The target is an ANTAR domain-containing protein from Pedococcus bigeumensis.

Target sequence: MRIMNDNRNGSAVSEGDRLIAMATGVLMAWLGMNAPRAEKCLRRIAALMETRPADLALYLVDLAEKEAAAVGRDRADSGDAER

Starting antibody Fv, numbered sequentially along each chain: VH: QVQLPESGPRLVKPSETLSLTCSVSGESINGDLTAWTWIRQHPGKGLEWIGNIHDNGVTKYSPSLKTRLTISIDTSKNQFYLRLNSATAADTAVYYCARQALLYPRSPSYDYDKDVWGQGTTVTVSS VL: DIVMTQSPLSLPVTPGEPASISCRSSQSDDDDDDDDDLDWYLQKPGQSPQLLIYLASIRASGVPDRFSGSGSGTYFTLKISRVEAEDVGVYYCMQISKDSYTFGQGTKVEIK

Structure prediction before any mutation:
Amino acid sequence: MRIMNDNRNGSAVSEGDRLIAMATGVLMAWLGMNAPRAEKCLRRIAALMETRPADLALYLVDLAEKEAAAVGRDRADSGDAER
Amino acid sequence: QVQLPESGPRLVKPSETLSLTCSVSGESINGDLTAWTWIRQHPGKGLEWIGNIHDNGVTKYSPSLKTRLTISIDTSKNQFYLRLNSATAADTAVYYCARQALLYPRSPSYDYDKDVWGQGTTVTVSS
Amino acid sequence: DIVMTQSPLSLPVTPGEPASISCRSSQSDDDDDDDDDLDWYLQKPGQSPQLLIYLASIRASGVPDRFSGSGSGTYFTLKISRVEAEDVGVYYCMQISKDSYTFGQGTKVEIK
Repeated sequence: MRIMNDNRNGSAVSEGDRLIAMATGVLMAWLGMNAPRAEKCLRRIAALMETRPADLALYLVDLAEKEAAAVGRDRADSGDAER
Repeated sequence: QVQLPESGPRLVKPSETLSLTCSVSGESINGDLTAWTWIRQHPGKGLEWIGNIHDNGVTKYSPSLKTRLTISIDTSKNQFYLRLNSATAADTAVYYCARQALLYPRSPSYDYDKDVWGQGTTVTVSS
Repeated sequence: DIVMTQSPLSLPVTPGEPASISCRSSQSDDDDDDDDDLDWYLQKPGQSPQLLIYLASIRASGVPDRFSGSGSGTYFTLKISRVEAEDVGVYYCMQISKDSYTFGQGTKVEIK
């Protein structure tokens, strides 16, 4: 018999908590705000969209990664035309 | 370059449904973290938020209008719509559609500007 | 339902002088005083509205730094450090809550 099986009794940082921390960092950079304010912003947007904060966090991290990749391609094109 | 022209009948009879279309050009209506919004402005008055539909399909409606209001989206046509049932003279206004971002992210490389409004269309509710 | 009250409703200004507009919410639907989901818009004569400030204090792209926003919770202020002729129009605050968005009644700024 399993004694405990769910995150309600949680002890370790969950995947959701990691994603929220990463997305908080993204918002800090994008909006120029400190971590507590950025996390509050994340949670308010999630509430507005009626979605879980971790799901929004994953979306924001993915969006930030796509933005970083686009910037890298632009700089390579302008900086290395001699290829 | 992004434009949001409003269209639909400019004269609506009382008790009929006021129906407007916002056509999004210059970008996909499948935007990230975006609220596709209807706002109106009565003659000589200020702005009144009507409601919106988010990119994930969640709608929010003005409490004063929600019993008569439907906002919907058709991603295949790149359009979103306003339906306001049981129109009265009090619904006479200029109607705007807008793209309002939930965030206006700024990257190290360039700024994003996600706030775009249509030019507005006047709808008159009269016999 | 939230009511947003702007003050003043009419603001004649002399170019080069500062201007200040306040916006007060009848209530906040959050757990603390750091609620800053408030935007400021300007509608210039004959134009559609445009965003000036979001999240109470962050200037939108292209907005001059003479515009600044502050406040949280139920009380917010927009300041123009030195009014220019191009700043005339009607200024609106808009509170964003989880259930609805609400505009203030507007503040008409004009050169006297």

Every complex here is a computed model, and every binding outcome is predicted rather than measured.

## Variant 1: Light CDR2

Light L55Y+I58L replaces a leucine touching target R37 and C41 and an isoleucine resting on target L31. With these mutations, the binder may well bind more avidly, the model suggests. This becomes the reference, the best design so far, on which new variants are built.

Light Y55 keeps a backbone hydrogen bond to target R37, reaches M33 and R44, and hydrogen-bonds to the C41 backbone. Light L58 shifts to target M33. The ring's broader coverage plausibly helps, though neither mutation is tested alone.

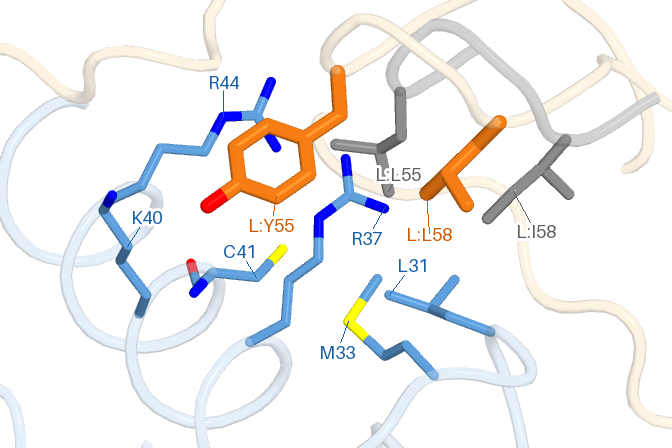
Light L55Y+I58L, old side chains gray and new ones orange, with target M33, R37, C41 and R44 in blue. The close-ups each come from a single predicted structure, whose polar contacts are dashed; some don't hold up in repeat predictions, and the text doesn't count them.

## Variant 2: Hydrophobic contacts

Heavy L102Y+L103I+P105L alters contacts around target W30 and I45, while light Y55N removes the new ring. This variant probably binds about equally, by prediction, so the reference stays.

Heavy I103 and light N55 both shed packing, but heavy Y102 adds target L48, perhaps compensating.

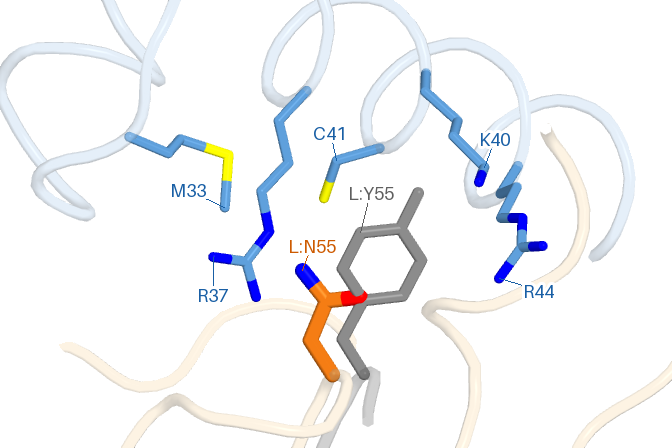
Light Y55N with target M33, R37 and C41.

## Variant 3: Heavy CDR3

Heavy R106Q+Y110F changes residues lying against target W30 and L63, respectively. Versus the reference, it is predicted to bind equally well, and is set aside.

Heavy Q106 keeps the backbone hydrogen bond to target W30, while packing against that tryptophan passes to heavy F110, apparently an even trade.

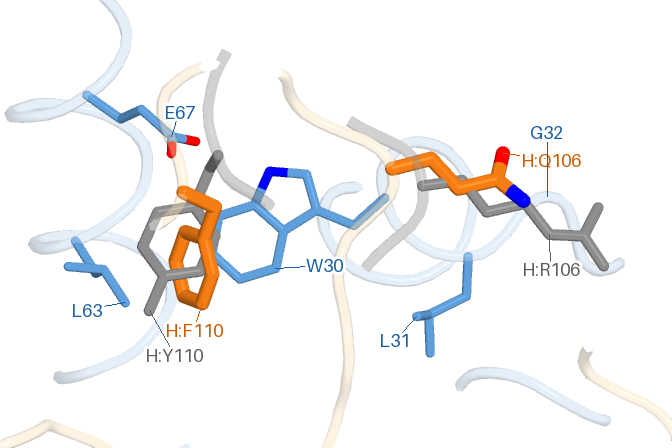
Heavy R106Q+Y110F with target W30 and L63.

## Variant 4: Light-chain charges

Light D37V+Y54R replaces an aspartate salt-bridged to target R44 and a tyrosine grazing target L31. Per the model, this probably lowers affinity.

Light V37 still touches target R44 but cannot pair with its charge, and light R54 finds no stable partner. Making the binder more positive near a basic patch is the likely cost.

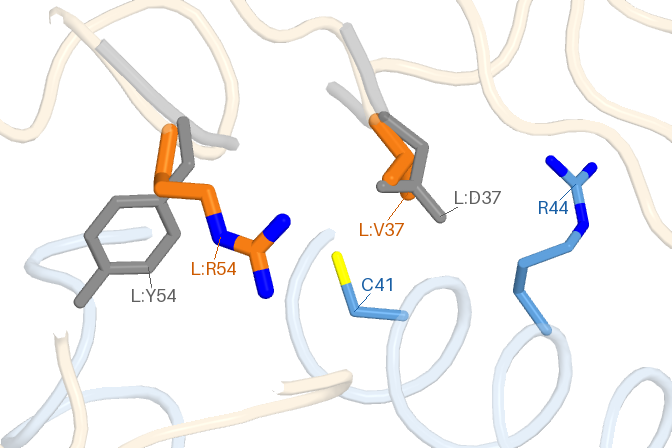
Light D37V+Y54R with target C41 and R44, the old binder overlaid on the new pose.

## Variant 5: Three loops

In heavy N56D+Y104S+Y110M with light L58I, the outgoing residues meet target M49, L31, L63 and M33, respectively. Were the binder to adopt these, the expected result would be a loss of binding.

Heavy M110 moves to target E67 and light I58 to target L31. Heavy D56 loses the hydrogen bond to the target M49 backbone, possibly because aspartate lacks asparagine's donor group.

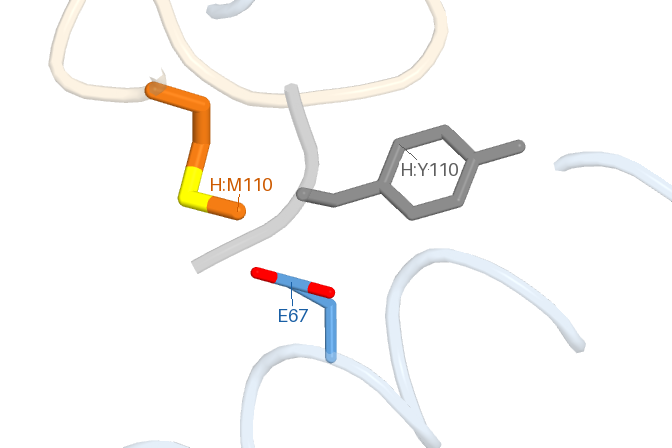
Heavy Y110M with target E67, the old binder overlaid on the new pose.

## Variant 6: Polar swaps

Heavy Y104E+S107Q replaces a tyrosine brushing target L31 and a serine hydrogen-bonded to target E67. With both, the modelled binder may well bind just as before.

Heavy E104 remains peripheral, and heavy Q107 trades the hydrogen bond for seemingly equivalent packing against target W30 and E67.

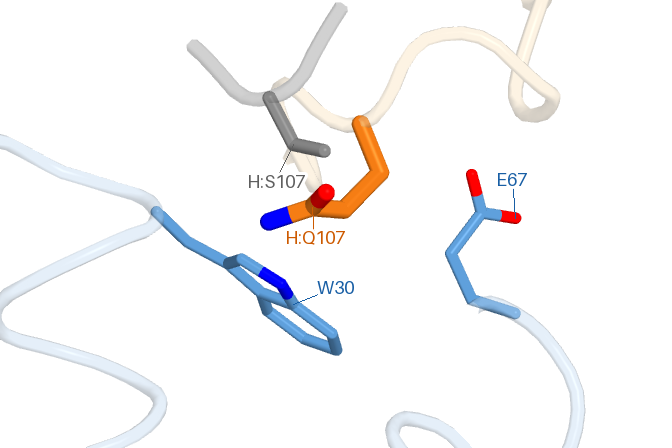
Heavy S107Q with target W30 and E67.

## Variant 7: Branched side chains

Heavy L103I alters a leucine nestled among target L27, W30, L31 and I45, while light D34E+Y55V+Y101T changes residues near target K40, C41 and L48. The prediction is that this variant probably binds worse.

Heavy I103 loses target L27 and W30, and light V55 keeps only its backbone bond. Thinner packing may be responsible, although variant 2 tolerates similar losses.

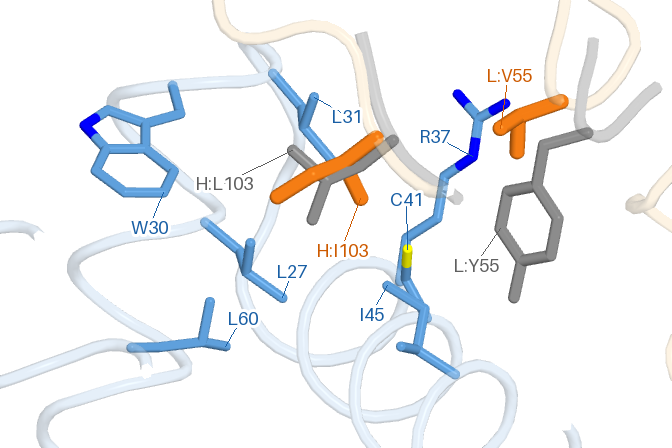
Heavy L103I and light Y55V with target L31, R37 and I45.

## Variant 8: Across the heavy loops

Heavy G31E+V58L+L102F+P105E changes a glycine with no lasting contact and residues touching target E50, I45 and W30. Versus the reference, computed binding is about the same.

Heavy L58 gains target M49 and heavy F102 gains target L48, which may offset the loss of heavy K60's salt bridge to target E50.

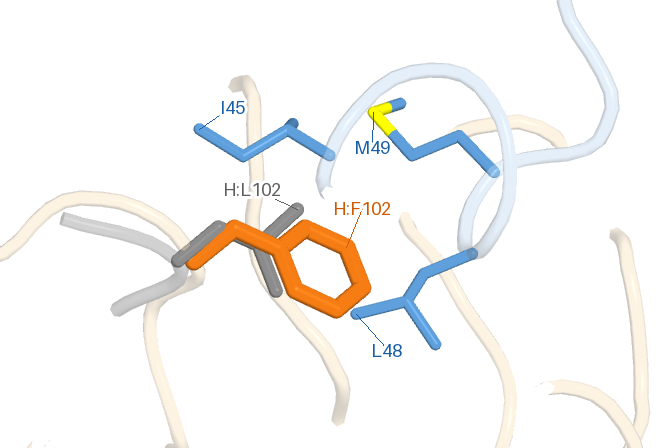
Heavy L102F with target I45, L48 and M49.

## Variant 9: Lysine and serine

Heavy K60E+S109N replaces that lysine, which also hydrogen-bonds to the target L48 backbone, and a serine against target E67. Per the model, affinity probably falls sharply.

Heavy E60 loses both interactions, and heavy N109 moves to target V71. Variant 8 survives losing the salt bridge, so repulsion from target E50 or the missing hydrogen bond may matter more.

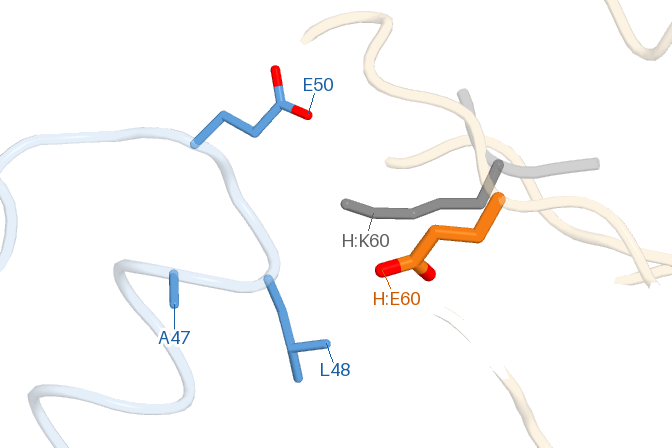
Heavy K60E with target L48 and E50.

## Variant 10: Around target R44

Heavy L102P+R106Q with light D37E+Y55F changes residues that all touch target R44, except heavy R106 on target W30. Adopting them would bring a large predicted loss of binding.

Both heavy positions lose their backbone hydrogen bonds, light E37 forms no salt bridge, and light F55 loses the bond to target C41. Proline may distort the loop, but its share is unresolved.

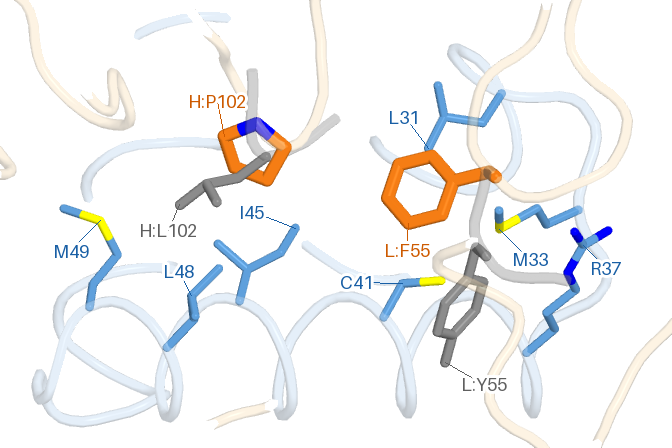
Light Y55F and heavy L102P with target R37, C41 and I45.

## Variant 11: Glutamines and aromatics

Heavy H54Q+R106Q+S109Y+Y110F combines variant 3's pair with changes to a histidine skimming target L48 and M49 and a serine on target E67. With these, the binder may well bind more avidly in the model, and it becomes the reference.

Heavy Q54 hydrogen-bonds to the target L48 backbone, heavy Y109 covers target E67 and A70, and heavy F110 spans target W30, L63 and E67. Since the pair alone is neutral, the gain likely requires heavy Q54, Y109 or both.

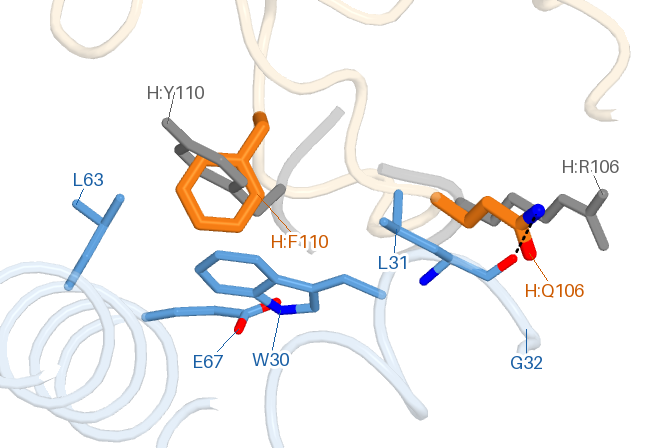
Heavy R106Q+Y110F with target W30, L63 and E67.

## Variant 12: Both chains

Heavy L103P+Y109R with light D34N+Y55V replaces side chains against target W30, A70, K40 and C41, respectively. This variant probably binds far worse, according to the model.

Heavy P103 leaves its hydrophobic cluster for target L48, heavy R109 shifts to target V71, and both light positions lose packing. Heavy Q106's backbone bond also disappears, hinting that proline reshapes the loop.

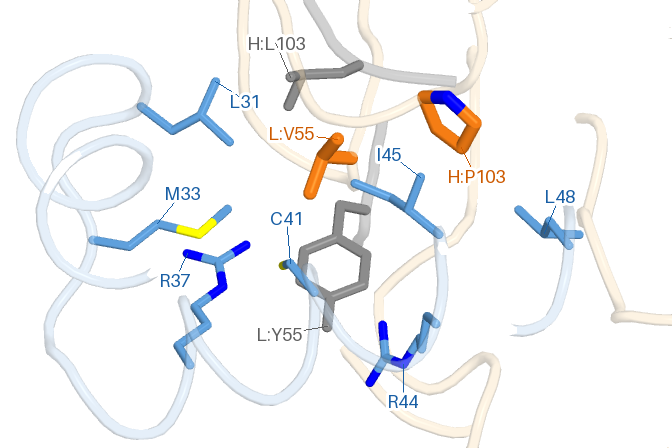
Light Y55V and heavy L103P with target R37, I45 and L48.

## Variant 13: The CDR3 loops

Heavy L102I+S107T+Y109P with light S97G alters contacts with target R44, M49, E67 and A70, and a faint one with L48. Versus the reference, it is expected to bind equally well.

Heavy I102 adds target I45 and heavy P109 meets target V71, while hydrogen bonds to target R44 and E67 vanish. The contacts don't explain this tolerance.

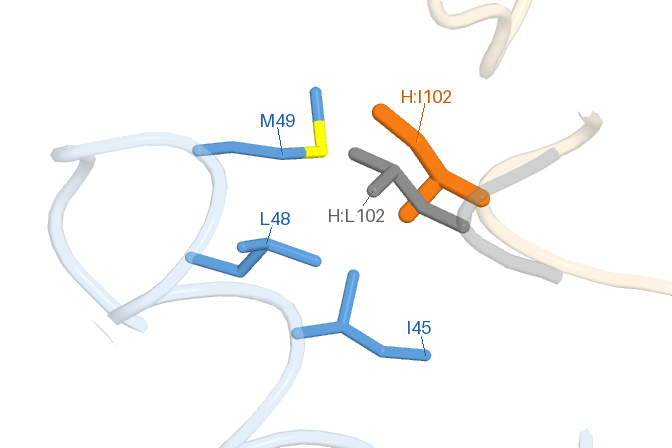
Heavy L102I with target I45 and M49.

## Variant 14: Near the target's aromatics

Heavy D32E+L103P+Q106N changes partners of target Y59 and W30, and light K98Y replaces a lysine grazing target L48. Per the model, this probably lowers affinity greatly.

Light Y98 gains target A47 and E50, but heavy E32 and N106 lose their hydrogen bonds, and heavy P103 retains only target I45. Proline is again a suspect.

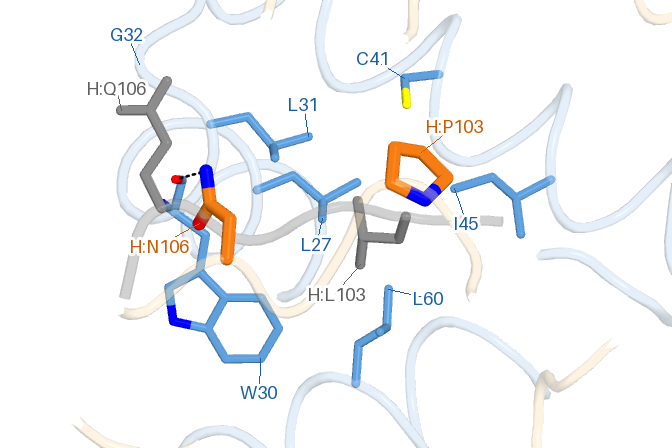
Heavy L103P+Q106N with target L27, W30, L31 and I45.

## Variant 15: Nonpolar swaps

Heavy P105M+Q106L changes residues on target W30, while light Y55L+I96W changes those on target C41 and L48. Were the binder to take these on, predicted binding would be about unchanged.

Light L55 keeps only target C41, and heavy L103 loses much of its packing. Light W96, spreading across target R44, I45 and L48, may make up the difference.

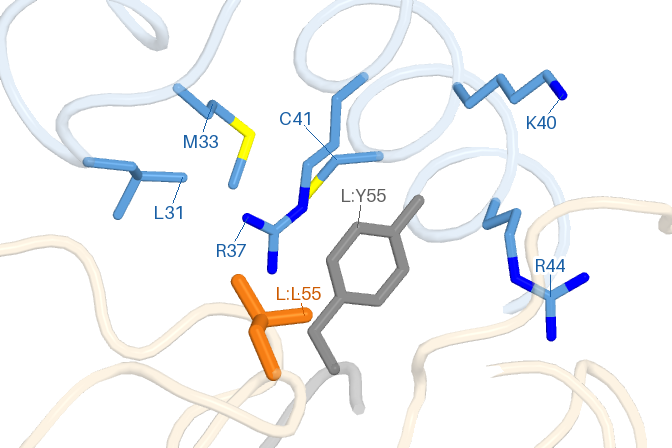
Light Y55L with target M33, R37 and C41.

## Variant 16: Two tyrosines

Heavy Y109Q replaces the ring on target E67 and A70, and light D34H+Y55P+A56G alters residues around target R37, K40 and C41. With these, the modelled binder may well bind less avidly.

Heavy Q109 still reaches target E67, but light P55 disengages and light S57 loses its bond to target R37. Proline beside glycine could unsettle this loop.

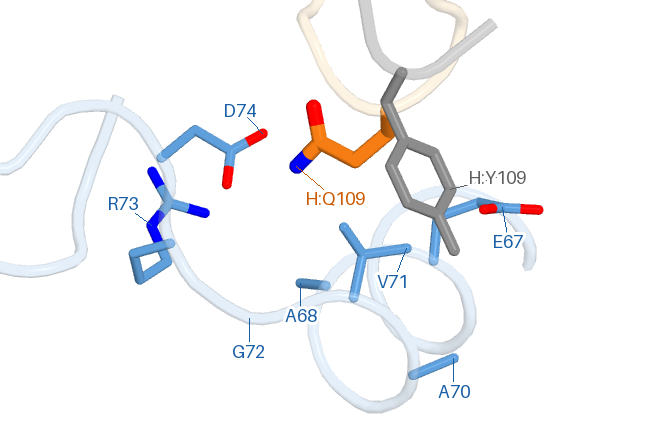
Heavy Y109Q with target E67, A70 and V71.

## Variant 17: Revisiting earlier residues

Heavy F110Y with light Y55L+L58K+S100T changes the rings on target W30 and C41, plus two residues making little or no contact. This variant probably binds worse, by prediction.

Light K58 hydrogen-bonds to the backbone of target L31 and G32, but heavy Y110 loses target W30 and light L55 touches only target L31. Those losses seem to outweigh the new bonds.

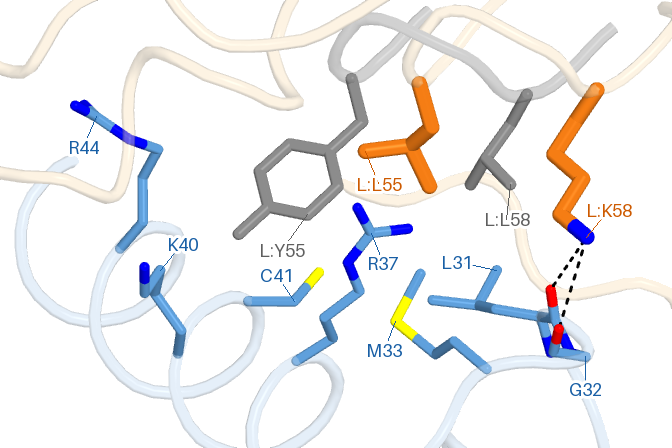
Light Y55L+L58K with target L31, G32, R37 and C41.

## What the predictions favor

The best design is variant 11, carrying light L55Y+I58L and heavy H54Q+R106Q+S109Y+Y110F. It is predicted to bind better than the start, with moderate confidence in the modelled interface.

Final sequence: VH: QVQLPESGPRLVKPSETLSLTCSVSGESINGDLTAWTWIRQHPGKGLEWIGNIQDNGVTKYSPSLKTRLTISIDTSKNQFYLRLNSATAADTAVYYCARQALLYPQSPYFDYDKDVWGQGTTVTVSS VL: DIVMTQSPLSLPVTPGEPASISCRSSQSDDDDDDDDDLDWYLQKPGQSPQLLIYYASLRASGVPDRFSGSGSGTYFTLKISRVEAEDVGVYYCMQISKDSYTFGQGTKVEIK

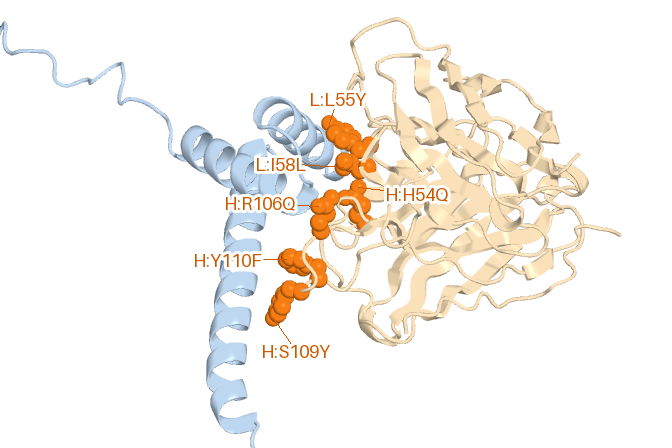
The final complex, target pale blue and binder pale orange, with side chains changed from the start as orange spheres.

The predictions favor hydrophobic packing flanked by complementary charges. Leucine suits heavy 103, against target L27, W30, L31 and I45, with phenylalanine at heavy 110 also covering the tryptophan. Tyrosine at light 55 supplies both packing and hydrogen bonds, though smaller residues are sometimes tolerated alongside other changes.

Aspartates at light 36 and 37 match target R37 and R44, as heavy K60 matches target E50. Amides at heavy 54 and 56 engage the target backbone at L48 and M49. Heavy 105 and 107 accept varied side chains, and heavy 102 accepts several bulky ones.

The models argue against proline at heavy 102, heavy 103 or light 55, an acid at heavy 60, and replacing light D37. Each warning comes from combined mutations, so individual blame remains an inference.